Redesigning a Minibinder for a DUF3718 Domain-Containing Protein

The binder covers a mostly helical surface of a DUF3718 domain-containing protein from Alteromonadales, where hydrophobic side chains lie among polar and charged ones. It is a 74-residue miniprotein that meets this surface with its first two helices. All structures and binding effects described here are computed, not measured.

Target sequence: MYLEKYMKILNIALASAIIATSYNAAATTYQFIPGNDAPGTKLCVEAVSGDLRGYREKIKEYHLKDKTVANKLECNGENIANFAARYDAMNTAVYINKYRKNRVSITDLAALNAKKKDLKDTVIITIN

Starting binder: NNEFSKEVLEILMDYYLSASSEEEAELSKSYISKFASSMSKEERSILNKGFEAGEKGDKKGAKRFFGKLLKRLD

Predicted complex (target, then binder):
Amino acid sequence: MYLEKYMKILNIALASAIIATSYNAAATTYQFIPGNDAPGTKLCVEAVSGDLRGYREKIKEYHLKDKTVANKLECNGENIANFAARYDAMNTAVYINKYRKNRVSITDLAALNAKKKDLKDTVIITIN
Amino acid sequence: NNEFSKEVLEILMDYYLSASSEEEAELSKSYISKFASSMSKEERSILNKGFEAGEKGDKKGAKRFFGKLLKRLD
């Protein structure tokens, strides 16, 4: 049986559209809560939420520069681009990373993605 | 569910074209391909021609196809 021998195609599915659905069925859901009202915290929330439009709007609102934020802003103790990549917000991560003086390779950014520890529940992340 | 924009797509295409390893190129391609699910048949055809050129080492050709695609997304 061709399908049984090619289980990577079972990427899978039974239900069809097989591939994307199977991988995401068990994904951890993250909820990001700002721990304070600082502009930097709000930028971190936009970045990790994958809201590039909101991120760019706040950069403009706060009269900041992309390069300054990309190089200096930390979210929970790590660079904002790394933080966004860790939680799979790759659209904002790659945007911010382009403005870094020492750009991290896309492979190293992708490797930051946290391994899912709990496949059942929402994990709440407070951002300071 | 992360929103990709034309700007992010362009950045990923730059990563693909400037990749220093096959792993970096393939990862960049995989992220670009996530965007492709929302593209029309014609747009995906242009994208695939860009990837075909890039995989043969024709970076100028790949860049031309990517530029054509980006222009259609305006």

The site includes target L52 and R56, a stretch running from D88 to K98, and another from S105 to A110. Each mutant is made from, and compared with, the template, meaning the best design so far.

Mutant 1. E7->M with L27->M versus the template: a large predicted advantage to the template. In the starting binder, E7 of helix 1 forms a salt bridge with target R56, and L27 of helix 2 rests against target I106 and T107. Methionine cannot pair with arginine as a carboxylate does. The mutant has no reliable modelled position on the target, so its new contacts are unknown.

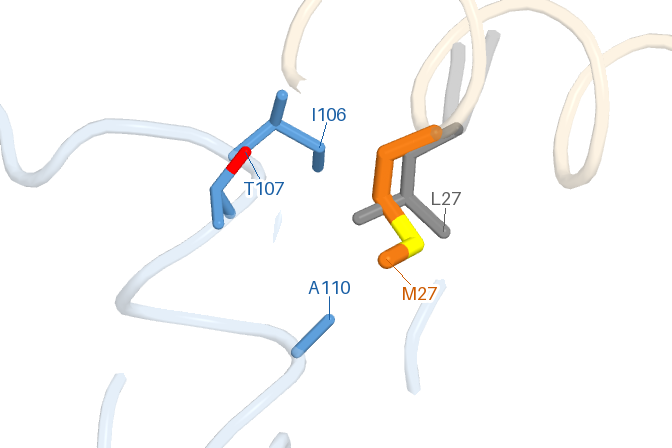
L27->M near target I106, T107 and A110, with the old side chain in gray, the new one in orange and target residues in blue. Each close-up shows one of several predicted models, with close polar atoms joined by dashes; the description keeps to bonds found in a majority of the models.

Mutant 2. The expectation is that E7->Y with L27->F greatly weakens binding. Aromatic rings replace both the partner of target R56 and the leucine beside target I106 and T107. No dependable complex emerges, and lost charge, added bulk or both could be responsible.

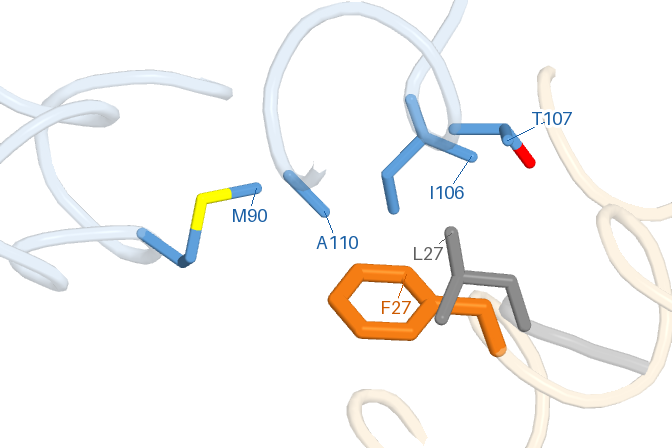
L27->F beside target M90, I106, T107 and A110.

Mutant 3. With V8->L and L12->N, both in helix 1, the interface is predicted to bind worse. L8 keeps the valine's contact with target N91, but N12 only grazes target V94, against which the leucine was packed. A new hydrogen bond from binder Y15 to the backbone of target V94 apparently does not compensate. A polar amide is plausibly a poor substitute for leucine beside a hydrophobic side chain.

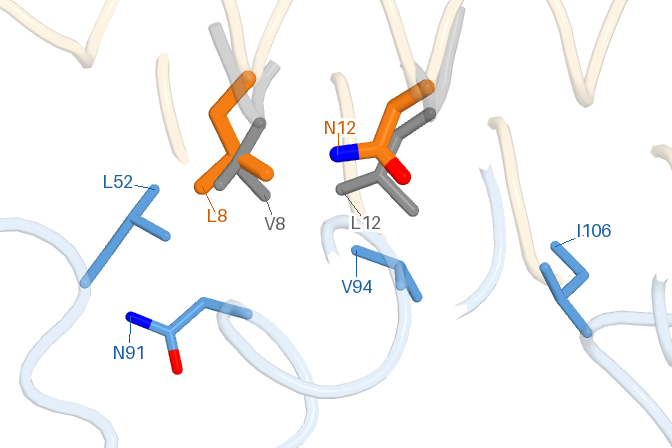
V8->L and L12->N with target L52, N91, V94 and I106.

Mutant 4. The computed verdict on N2->R with S28->D is much worsened binding, and the mutant cannot be placed with confidence. Binder N2, in the opening loop, has no lasting target contact, while S28 in helix 2 just brushes target I106. Such slight contacts do not explain so large a loss.

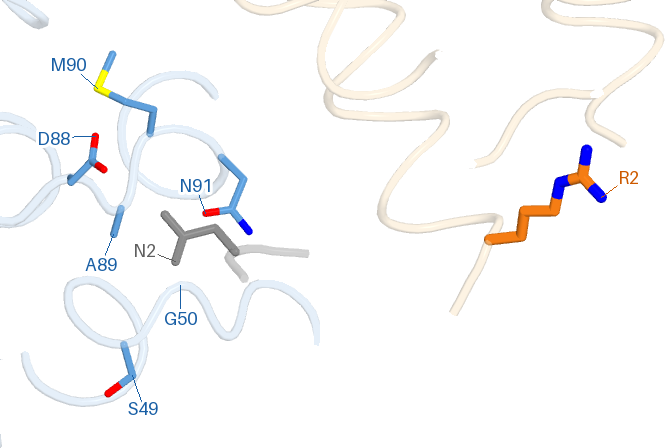
N2->R overlaid on the template's pose, near target S49, G50, D88 and N91.

Mutant 5. Predicted binding with E3->D and I11->W worsens sharply. Binder E3, in the loop, makes no steady contact, whereas I11 in helix 1 nestles among target V94, Y95 and K98. Tryptophan may be too large for that space, although the mutant yields no trustworthy pose in which to check.

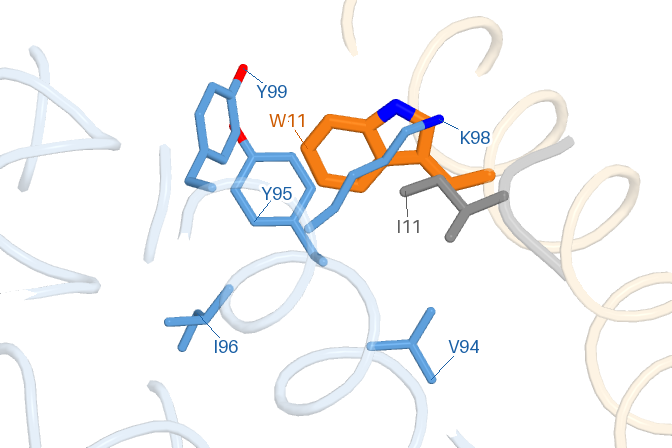
I11->W among target V94, Y95, K98 and Y99.

Mutant 6. E7->A with E24->M versus the template: the prediction strongly favors the template. Alanine removes the bridge to target R56, and methionine replaces a helix 2 glutamate lying against target I106. The binding mode becomes uncertain. Since alanine adds no bulk, crowding at position 7 is an unlikely explanation here.

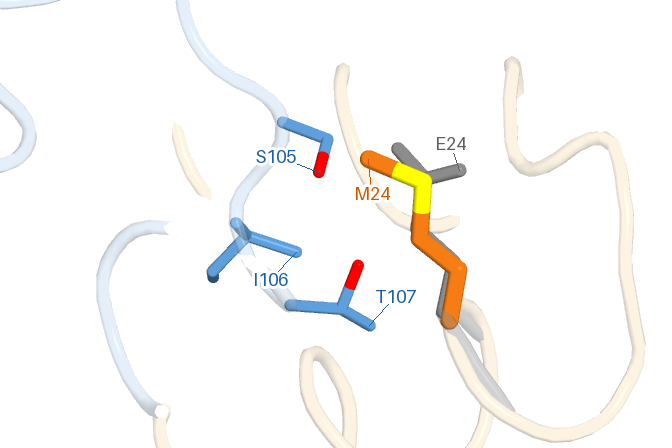
E24->M overlaid on the template's pose, beside target S105, I106 and T107.

Mutant 7. Y15->F with E24->L is expected to weaken binding greatly. Binder Y15, in helix 1, hydrogen-bonds to target N97 and leans against target R103 and I106. Phenylalanine keeps the ring without the hydroxyl, while leucine takes the charge from position 24. Lacking a credible complex, we cannot separate the two effects.

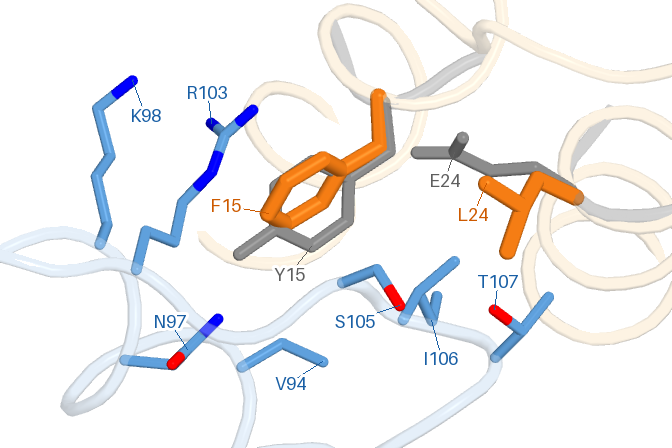
Y15->F and E24->L overlaid on the template's pose, with target N97, R103, I106 and T107.

Mutant 8. For E23->L with E24->K, the modelled interface binds far worse, and its geometry is unresolved. These neighboring binder glutamates touch target T107 and I106, respectively. One becomes hydrophobic and the other positive, suggesting that this end of helix 2 suits acidic residues, though neither glutamate forms a salt bridge with the target.

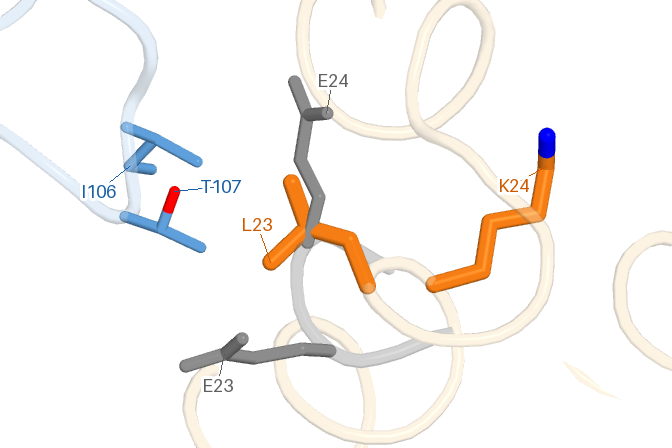
E23->L and E24->K overlaid on the template's pose, next to target I106 and T107.

Mutant 9. For E7->Y with L27->M, the predicted verdict is greatly worsened binding, again without a settled pose. This recombines mutations from mutants 1 and 2. All three lose the charge that pairs with target R56, but all three also change the leucine facing target I106 and T107, so the cause remains ambiguous.

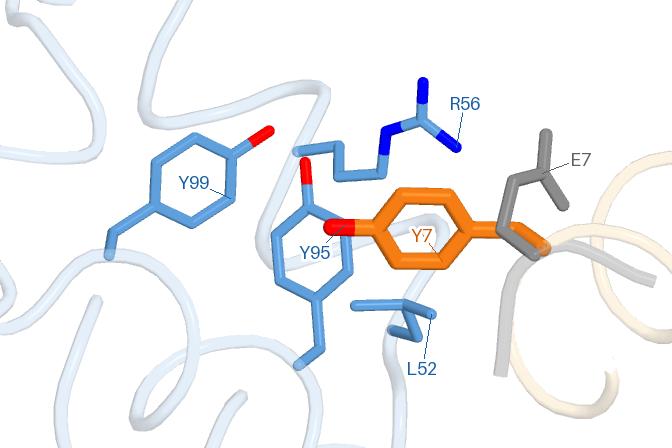
E7->Y overlaid on the template's pose, near target L52, R56, Y95 and Y99.

Mutant 10. Computed binding with E7->W and S28->Y falls steeply, and no convincing arrangement is found. Tryptophan gives up the bridge to target R56, and tyrosine puts a large ring where serine scarcely reaches target I106. A loss with binder L27 intact, as in mutant 6, adds to the suspicion that E7 matters.

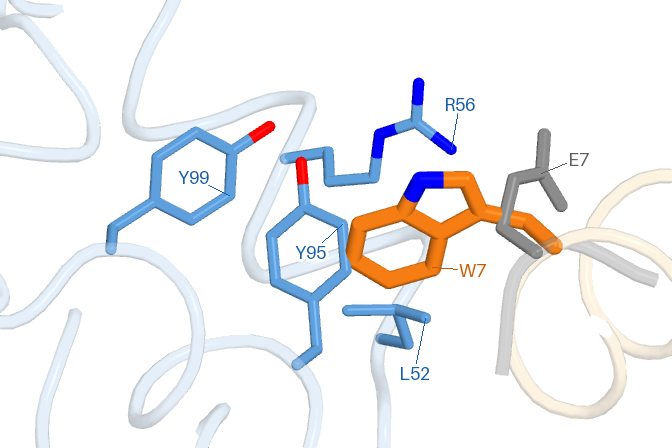
E7->W overlaid on the template's pose, with target L52, R56, Y95 and Y99.

Mutant 11. Y15->W with Y31->V versus the template: predicted advantage to the template. W15 trades the tyrosine's contacts with target N97 and R103 for T107 and A110, hydrogen-bonding to T107 and still touching I106. In helix 2, V31 keeps target M90 but loses I106. The whole binder shifts: its E7 pairs with target K98 instead of R56, and its I11 leaves target Y95 and K98. Binder V8 gains target V94 and binder E24 hydrogen-bonds to target T107, but these gains seem not to repay the displacement of helix 1.

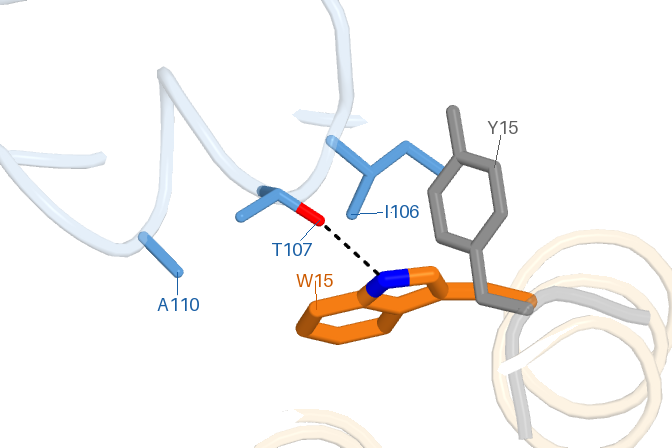
Y15->W beside target I106, T107 and A110, with the old binder overlaid on the new pose.

Mutant 12. The prediction is that E3->D with Y15->L strengthens binding. D3, like the glutamate before it, has no persistent target contact. L15 keeps target I106 but gives up N97 and R103, so the contacts do not explain the gain. The tyrosine's hydrogen bond is evidently dispensable, and E3->D alone seems an unlikely cause of the loss in mutant 5. Both mutations are carried into the new template.

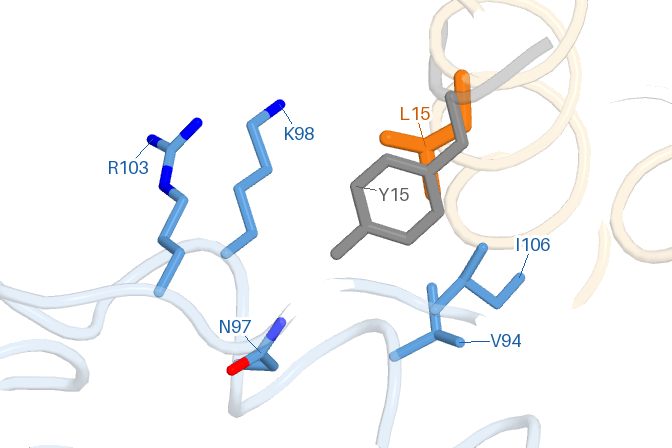
Y15->L with target V94, N97, K98, R103 and I106.

Mutant 13. With F4->P and V8->F, the interface is predicted to bind much worse. In the binder's opening loop, F4 lies against target L52, R53 and R56, and proline keeps only L52 and R53. F8 reaches target M90 and V94 as well as N91. Meanwhile binder L12 loses target V94, binder F35 loses target N91, and the salt bridge from binder K34 to target D88 breaks. The new ring may win its contacts by displacing its neighbors.

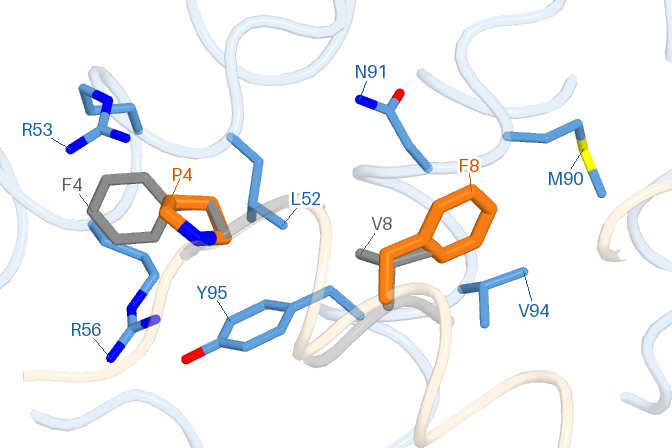
V8->F and F4->P with target L52, R53, R56, M90, N91 and V94.

Mutant 14. The computed verdict on V8->T with E23->T is roughly steady binding, and the template stays. T8, similar in shape to valine, hydrogen-bonds to target N91, including its backbone, and touches target V94. Binder S5 also gains target L52. However, T23 hardly reaches target T107, binder L27 loses that residue, and binder L15 loses target I106. The gains and losses may cancel.

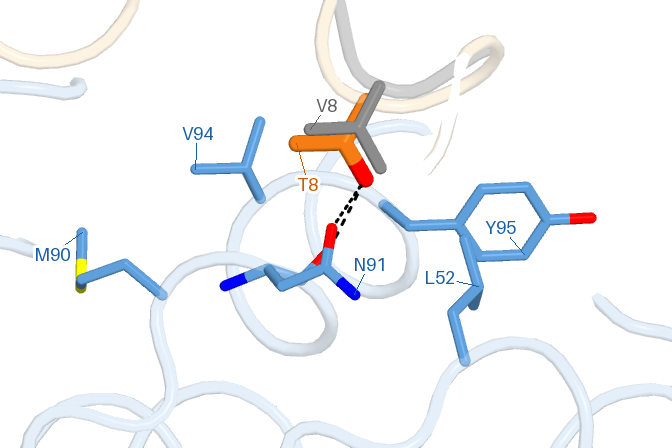
V8->T near target L52, M90, N91, V94 and Y95.

Mutant 15. Predicted binding with L12->M and E24->M worsens greatly, leaving the binder's placement in doubt. Flexible methionines replace the leucine against target V94 and the glutamate against target I106. Every mutant so far that removes the acid at position 24 fares badly, though always with a second mutation present.

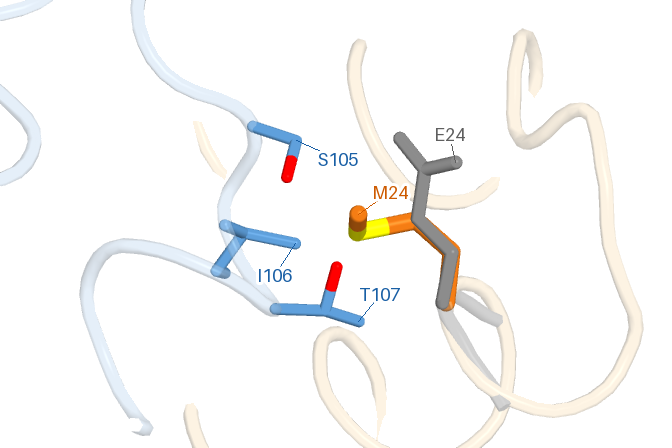
E24->M overlaid on the template's pose, alongside target S105, I106 and T107.

Mutant 16. E24->D with L27->V versus the template: predicted advantage to the mutant. D24 keeps target I106 and adds a hydrogen bond to target T107, while V27 retains the leucine's contacts with both. Shorter side chains may let helix 2 sit more snugly, although neither mutation can be credited alone. The gain comes even though binder Y31 loses target I106 and binder D3 approaches the like-charged target D51. This mutant becomes the template.

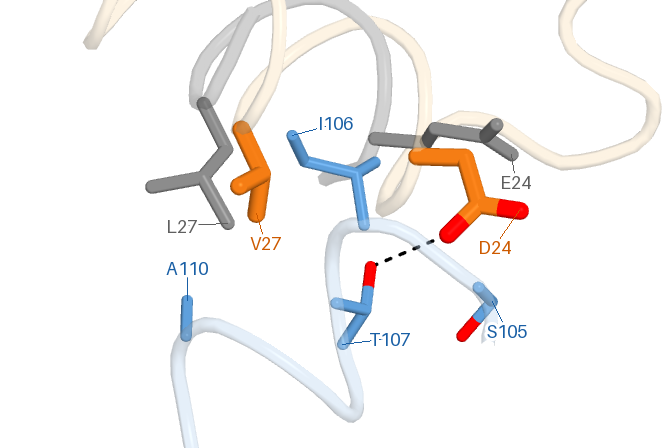
L27->V and E24->D against target S105, I106, T107 and A110.

Mutant 17. E7->S with V27->F is expected to weaken binding severely. Serine cannot form the salt bridge with target R56, and phenylalanine puts a ring where valine meets target I106 and T107. No reliable pose results, as in mutant 2, which alters the same positions in a similar way.

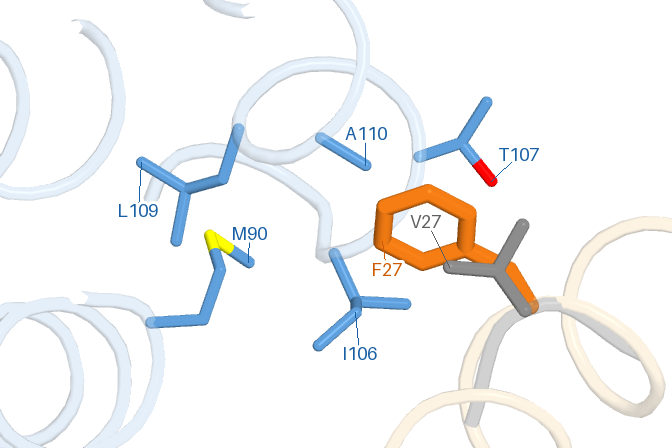
V27->F overlaid on the template's pose, among target M90, I106, T107, L109 and A110.

Mutant 18. With V27->I and Y31->V, the modelled interface binds worse. I27 keeps the valine's contacts with target I106 and T107. Binder Y31 spans target M90 and A110, but V31 reaches only M90. The lost reach is a plausible cause, consistent with mutant 11, though Y31->V is never tested alone.

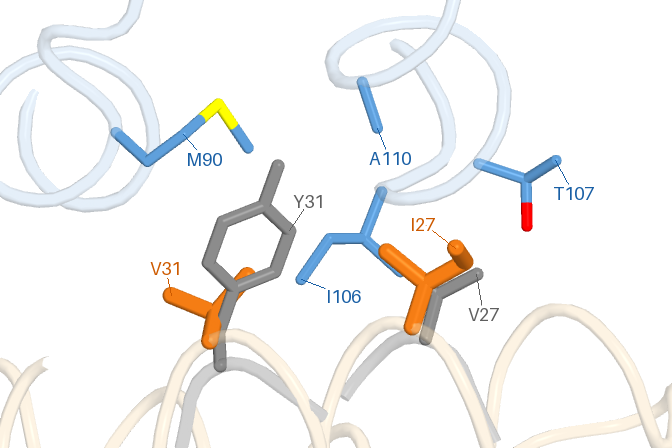
V27->I and Y31->V with target M90, I106, T107 and A110.

The best design is mutant 16, carrying E3->D, Y15->L, E24->D and L27->V. It is predicted to bind far better than the starting binder, and its interface is modelled with confidence.

Final binder: NNDFSKEVLEILMDLYLSASSEEDAEVSKSYISKFASSMSKEERSILNKGFEAGEKGDKKGAKRFFGKLLKRLD

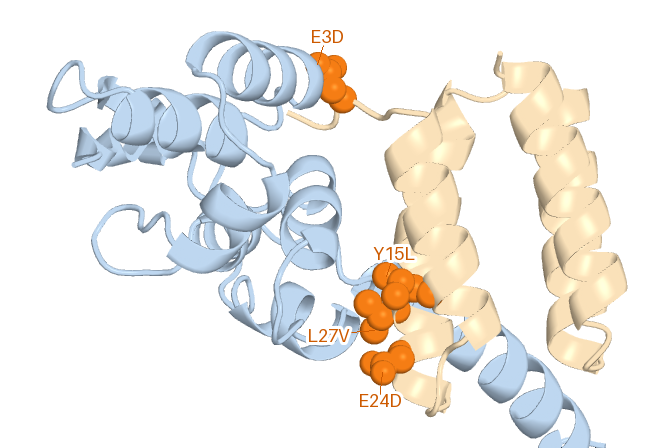
The whole final complex, with the target in pale blue, the binder in pale orange and side chains that differ from the start as orange spheres.

Because the mutations come in pairs, preferences at single positions are inferences. On helix 1, the predictions favor glutamate at position 7 to pair with target R56, a compact valine or threonine at 8 against target N91, and aliphatic I11 and L12 around target V94, with I11 also meeting target Y95 and K98. Leucine at 15 accompanies better predicted binding than any aromatic residue tried. On helix 2, they favor aspartate at 24 and valine at 27 against target I106 and T107, a tyrosine at 31 that spans target M90 and A110, and K34 paired with target D88. They argue against removing the acid at 7 or 24, placing large rings at 8, 11 or 27, making 12 polar, and shortening 31.